Student: What surface does the binder cover on this target, a Burkholderia toxin of the type II toxin-antitoxin RelE/ParE family?

Tutor: The binder, a nanobody, lies across a helical face bearing aromatic and acidic side chains, and reaches a neighbouring strand.

Student: Here are the sequences, numbered sequentially along each chain rather than by an antibody scheme.

Target: MRTVAYEIHFFSEQVEAGVFALPKTLTARFFAIADRMEQYGPNLGEPHTRPMGDGLYEMRLKGLEGIARVFYCAAVDRRIVMLHCFVKKTQKTPRKELETARRRLKEIRYGNL

Starting binder: EVQLVESGGGLVQAGGSLRLFCAASGFTVSSHLVAWLRQAPGKRREWVALITPRGVTYYAKSVKDRFTISRDNAKNTVSLQMNSLKPEDTAIYFCAKFIPLRLFKFDSWGQGTQVTVSS

Here is the predicted structure of the unmutated complex.
């Protein structure tokens, strides 16, 4: 049985460029996870994705040169919007990265995005 | 006007090779994300290979290490070298340009070229 497809969007050109500027293995993992999200939706489960509450999700990219995170949300009309990408240097996500993602989430929900 | 014209398809035995070509006009292939897609009868269109403006290449798991996407900026063409072909690779192959800010969405594609792999 086929599921209804989701559309993968980037919040901005800066976010899109940031994902493609990651080390090649991390960007390749992004494509693999995004391809599954297109078919199965925003929550693919651990270890690839997890919900963060309030409609925010985190994608984990792990590869040869390290770890990156991509924050994203589900939006109306089966859209999945990539909000913020960063390379993780510590075990904890820096507060500024999460705040950036939450601000952009609000822009999608209450703005014209 | 954006146009993409695919060529190089045909009938080949399993284990064989083919090289597909995509001639682009109306845009510069090095300024956009460009992909090869394929669609078998009754199946969803799927991406198989893509190349970024910087020249970085990515492949679907099903074709990794067998297919190679490349670009000729002087001729404004994109190519797909397909080696070790399998019957499962039988499809119409399309060259496509990504819509900005939308992953796996395309605003232009060609008529396609048929690849048929016999056992």
């Amino acid at each position: 049985m086929r599921t209804v497809a989701y559309e993968i969007h980037f919040f901005s050109e800066q976010v899109e460029a940031g994902v493609f500027a990651l080390p090649k293995t991390l960007t390749a993992r992004f494509f693999a996870i995004a391809d599954r999200m297109e078919q199965y939706g925003p929550n693919l489960g651990e270890p690839h994705t997890r919900p963060m509450g309030d409609g925010l999700y985190e994608m984990r990219l792990k590869g040869l040169e390290g770890i990156a995170r991509v924050f994203y949300c589900a939006a109306v009309d089966r859209r999945i919007v990539m909000l913020h990408c960063f390379v993780k240097k510590t075990q904890k996500t820096p507060r500024k990265e999460l705040e950036t993602a939450r601000r952009r989430l609000k822009e999608i929900r209450y703005g014209n995005l | 006007e954006v146009q993409l014209v695919e060529s190089g398809g045909g009938l080949v035995q399993a284990g064989g090779s083919l090289r597909l070509f995509c001639a682009a006009s109306g845009f510069t292939v090095s300024s956009h994300l460009v992909a090869w897609l394929r669609q078998a009868p009754g199946k969803r269109r799927e991406w198989v290979a893509l190349i970024t403006p910087r020249g970085v290449t990515y492949y679907a798991k099903s074709v990794k290490d067998r297919f190679t996407i490349s670009r000729d900026n002087a001729k404004n063409t994109v190519s797909l070298q397909m080696n070790s072909l399998k019957p499962e690779d039988t499809a119409i192959y399309f060259c496509a340009k990504f819509i900005p800010l939308r992953l796996f969405k395309f605003d232009s594609w060609g008529q396609g070229t048929q690849v048929t792999v016999s056992s």

Tutor: Every structure and outcome we discuss is a computed prediction, not a measurement. Each mutant is made from the best design so far and compared with it.

Student: Does H32N in the binder cost us anything in binding?

Tutor: No, predicted binding holds. Neither histidine nor asparagine at this CDR1 position keeps steady contact with the target, which may explain the tolerance. We stay with the starting design.

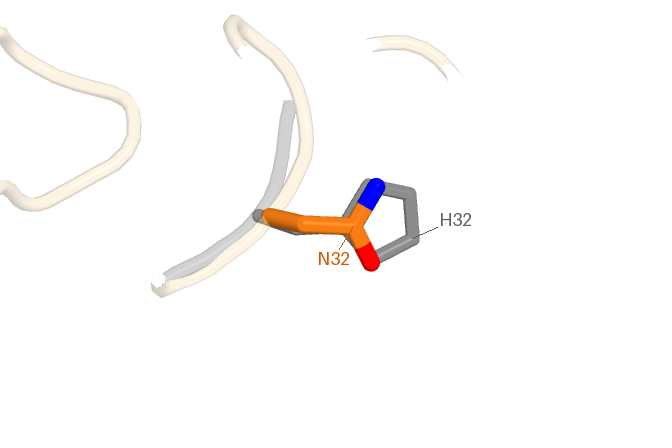
Close-up of H32N, with the old side chain gray and the new one orange; target residues, otherwise blue, are too distant to be drawn. Throughout, dashed lines are the polar contacts of just the one model drawn; some don't hold up in repeat predictions, and the text doesn't count them.

Student: How does L33F alter the interaction?

Tutor: The modelled interaction is diminished. Leucine and phenylalanine at this CDR1 position both rest against target F20, and the mutant adds a contact between binder T52 and that ring. The contacts don't explain the loss, though the larger side chain may fit less comfortably. Leucine stays.

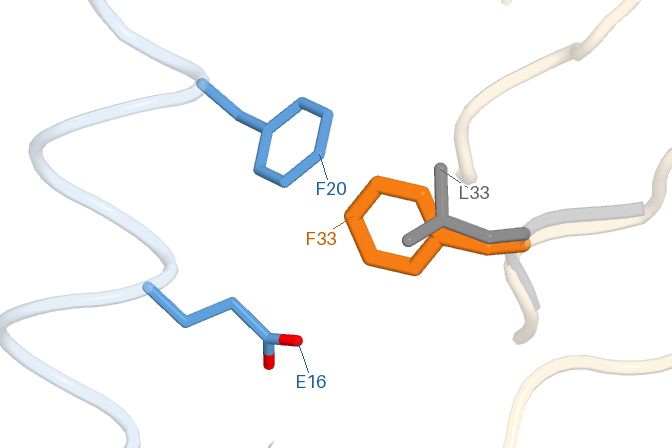
L33F beside target E16 and F20.

Student: So if I introduce T57I, does binding go down?

Tutor: No, it is predicted to hold steady. This CDR2 position loses its backbone hydrogen bond to target K24, and isoleucine makes no lasting contact, while binder R54 gains one with target A21. Those changes may offset each other. We keep threonine.

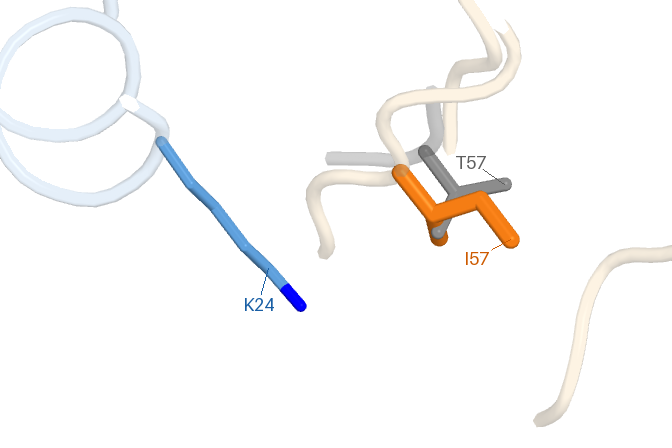
T57I beside target K24.

Student: True or false: L103V strengthens binding.

Tutor: False; predicted binding is essentially unchanged. Like leucine, valine at this CDR3 position pairs backbone to backbone with target I8 and nestles among target I8, F10, F30 and F31. Elsewhere, binder R102 gains a salt bridge to target E7 and a hydrogen bond to target H9, and binder T52 meets target F20, with no net benefit. A smaller hydrophobic residue seems adequate, but leucine stays.

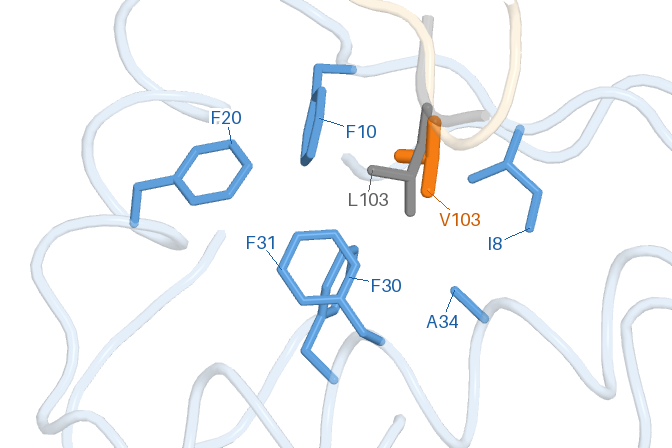
L103V among target I8, F10, F20, F30, F31 and A34.

Student: Is V34T a favourable change?

Tutor: Yes, it is predicted to be favourable. Neither valine nor the similarly shaped, more polar threonine steadily touches the target, so the effect is probably indirect, perhaps through the seating of CDR1. Binder L33 and T52 now reach target F31, and binder R44 meets target M1, while binder Y58 leaves target K24 and T27. V34T is carried forward.

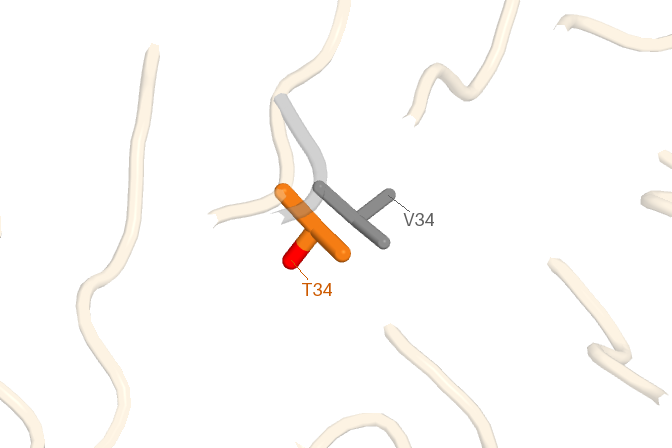
V34T, with no target residue near enough to be drawn.

Student: Does R54M cost us any binding?

Tutor: No cost is predicted. The CDR2 arginine lies against target A21 and hydrogen-bonds to the backbone of target A21 and L22, whereas methionine only grazes target F20 and A21. Those bonds apparently add little, perhaps because water competes for them. Arginine remains.

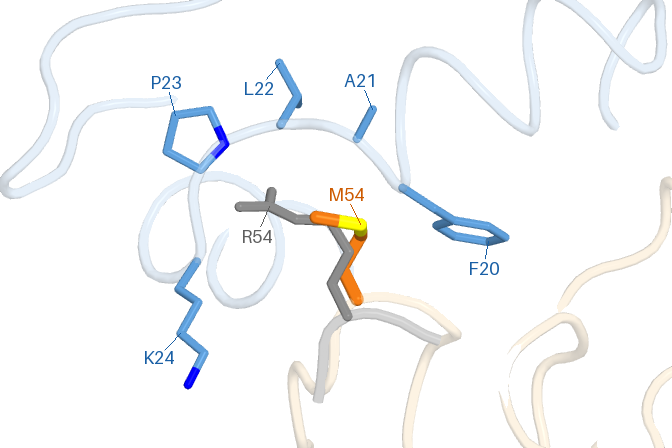
R54M alongside target F20, A21, L22, P23 and K24.

Student: What does Y58G do to the interaction?

Tutor: It weakens the computed interaction. This CDR2 tyrosine covers target F31, A32 and D35 and hydrogen-bonds to that aspartate; glycine hardly reaches target F31. Binder L33 also loses target F31, binder V56 loses target A28, and binder R54 loses its bond to the backbone of target A21. The ring probably both covers the helix and steadies its neighbours, and we keep it.

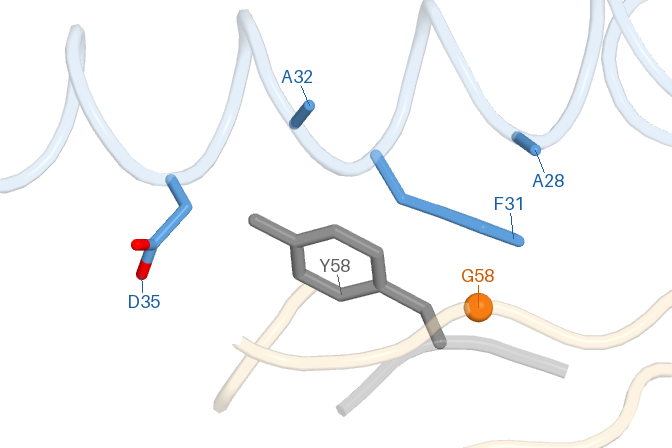
Y58G facing target A28, F31, A32 and D35.

Student: If I introduce F104Y, does binding go down?

Tutor: Yes, predicted binding drops. The CDR3 phenylalanine lies along target F31, A34, D35 and E38. Tyrosine hydrogen-bonds to the backbone of target F31 but retains packing only with target E38, and binder L103 loses target F10. Accommodating the hydroxyl may pull the ring from its seat. Phenylalanine stays.

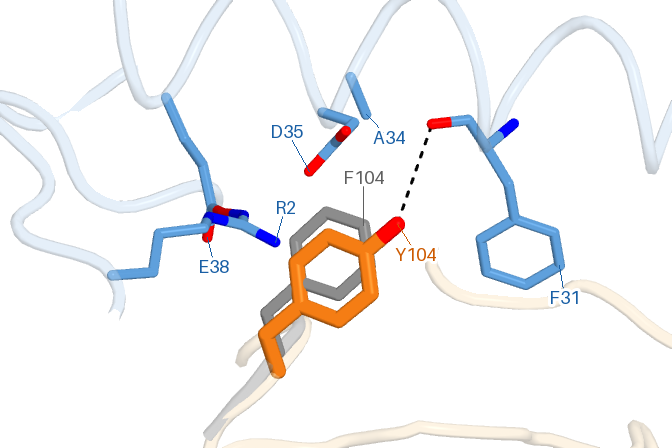
F104Y with target R2, F31, A34, D35 and E38.

Student: True or false: L101D strengthens binding.

Tutor: False; predicted binding gets far weaker. This CDR3 leucine touches target S12, E13 and E16, while its backbone hydrogen-bonds to target E16 and to the backbone of target F10. With aspartate, the binder adopts a different pose, and that backbone bonds to target R29 instead. Repulsion from the two target glutamates is a plausible cause. We keep leucine.

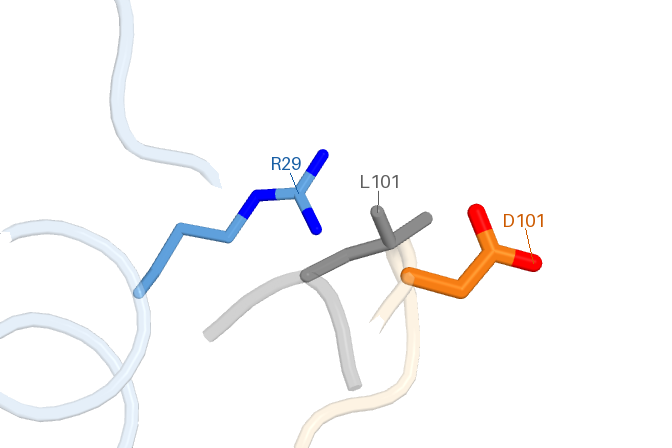
L101D with target R29, the old binder laid onto the mutant's pose.

Student: Would F104P be favourable for binding?

Tutor: No, the prediction is strongly unfavourable. Phenylalanine spans target F31, A34, D35 and E38, but the proline mutant cannot be placed reliably, so its contacts are unknown. Proline removes the aromatic surface and constrains the backbone, and either could disrupt CDR3. It is set aside.

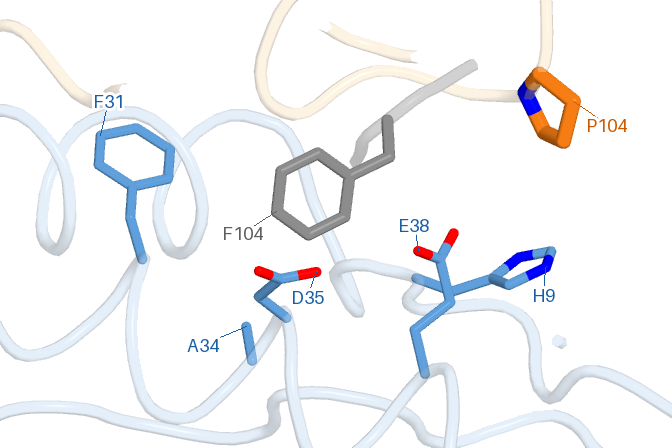
F104P laid onto the earlier design's pose, with target H9, F31, A34, D35 and E38.

Student: Does L103R cost us anything?

Tutor: Yes, a great deal of predicted binding is lost. Leucine sits among target I8, F10, F30 and F31, whereas arginine yields no trustworthy arrangement of the complex. Since valine is tolerated, the likely problem is burying a long, charged side chain in a hydrophobic pocket. Leucine remains.

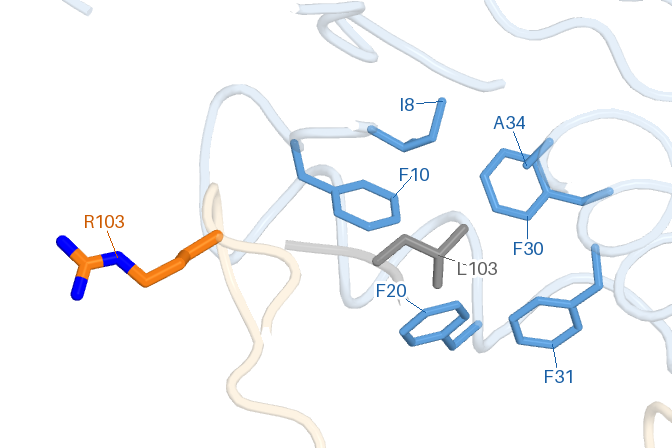
L103R laid onto the earlier design's pose, with target I8, F10, F20, F30, F31 and A34.

Student: Tell me how T52Y alters the interaction.

Tutor: The modelled interaction is greatly diminished. Threonine in CDR2 touches target F31, and tyrosine reaches target F20 as well. However, binder L33, R44 and V56 lose their respective contacts with target F31, M1 and A28. The bulky ring may wedge its neighbours away, and it is not kept.

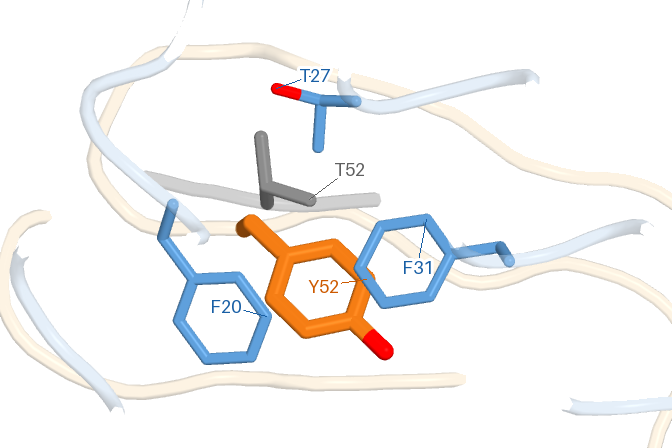
T52Y beside target F20, T27 and F31.

Student: And if I introduce T52S, does binding go down?

Tutor: No, predicted binding goes up. Serine keeps the contact with target F31 despite lacking threonine's methyl group. Binder V56 now also meets that ring, and binder R54 gains a backbone hydrogen bond to target K24, although binder R44 leaves target M1. Taken with the tyrosine result, this suggests that a small residue lets CDR2 settle closer. T52S joins V34T in the best design so far.

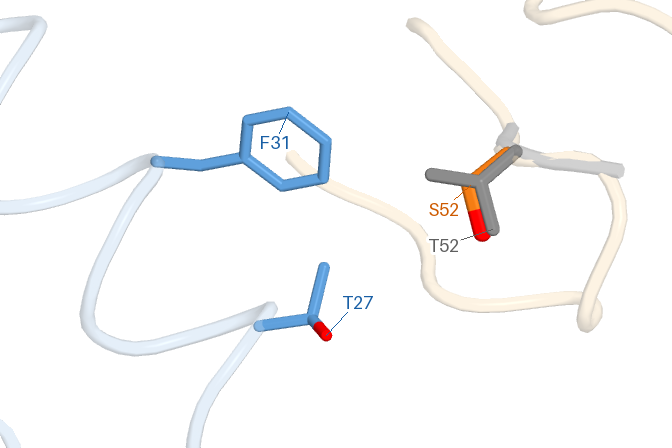
T52S beside target T27 and F31.

Student: True or false: R102G strengthens binding.

Tutor: False; binding is expected to weaken. The CDR3 arginine forms a salt bridge with target E7 and leans on target H9. Glycine merely brushes target I8, H9, F10 and E16. Next door, binder L101 gains packing with target F10 but loses its backbone bond to target E16. Both the missing charge and a looser loop could contribute. Arginine stays.

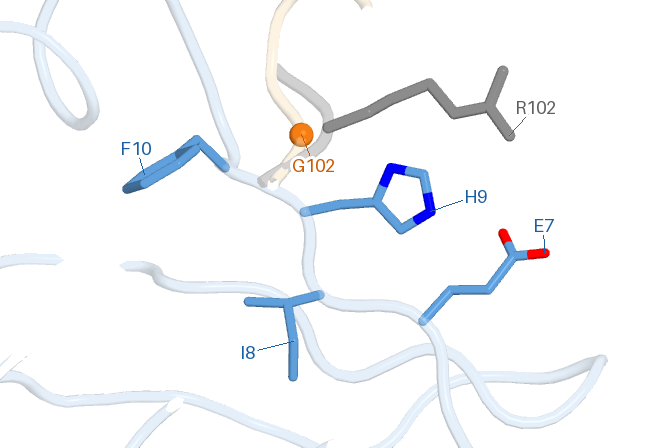
R102G along target E7, I8, H9 and F10.

Student: Could you say whether F98Q is favourable?

Tutor: It is, according to the prediction. The CDR3 phenylalanine rests against target E16 and F20. Glutamine instead hydrogen-bonds to target E16, and binder P53 picks up contact with target F20. An amide probably suits that carboxylate better than a nonpolar ring does. F98Q is carried forward.

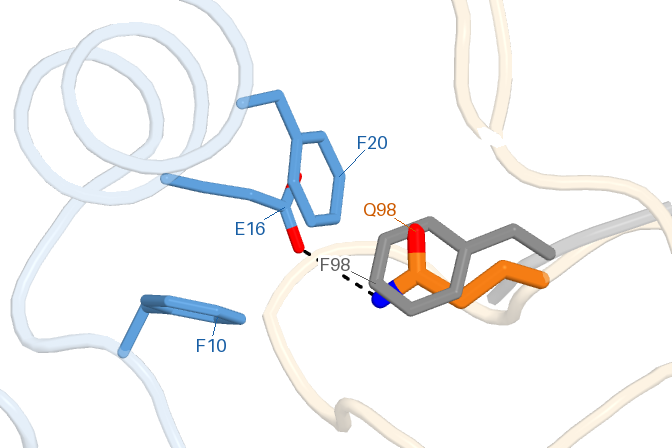
F98Q near target F10, E16 and F20.

Student: Does L101F cost us anything in binding?

Tutor: No, computed binding holds. Phenylalanine keeps leucine's backbone hydrogen bonds to target F10 and E16 and its contacts with target S12 and E13. Either nonpolar side chain seems able to support the backbone pairing that is lost with aspartate. We retain leucine.

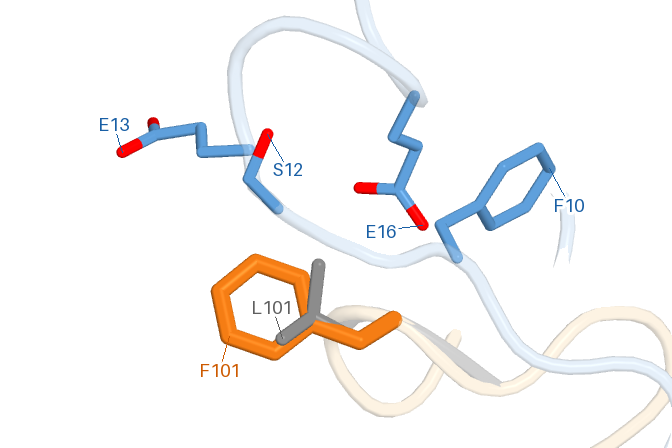
L101F near target F10, S12, E13 and E16.

Student: Which design ranks best overall?

Tutor: The one carrying V34T, T52S and F98Q. Its predicted binding is far better than the starting design's, and its interface is modelled with confidence.

Final binder: EVQLVESGGGLVQAGGSLRLFCAASGFTVSSHLTAWLRQAPGKRREWVALISPRGVTYYAKSVKDRFTISRDNAKNTVSLQMNSLKPEDTAIYFCAKQIPLRLFKFDSWGQGTQVTVSS

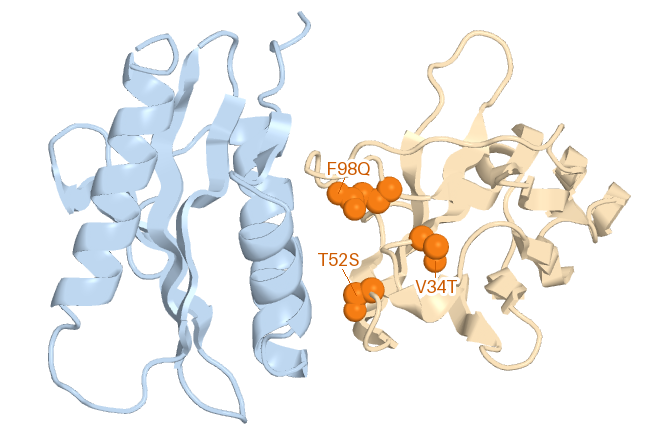
The whole final complex, with the target pale blue, the binder pale orange and the side chains that differ from the start as orange spheres.

Student: So what does this target want from a binder?

Tutor: The predictions favour a CDR3 whose backbone pairs with the target strand through binder positions 101 and 103. Both suit hydrophobic side chains: leucine or phenylalanine at 101, leucine or valine at 103. Around them, the binder does best with arginine at 102 facing target E7, phenylalanine at 104 against the helix, and glutamine at 98 bonding to target E16.

Around target F31, they favour binder leucine at 33, a small serine at 52 and tyrosine at 58, with threonine at 34 apparently helping indirectly. Binder positions 32, 54 and 57 tolerate the mutations tried.

They argue most strongly against a negative charge at binder position 101, arginine at 103, proline at 104 and bulk at 52. Less severely, they disfavour a ring at 33, an added hydroxyl at 104, and stripping the side chain from 58 or 102.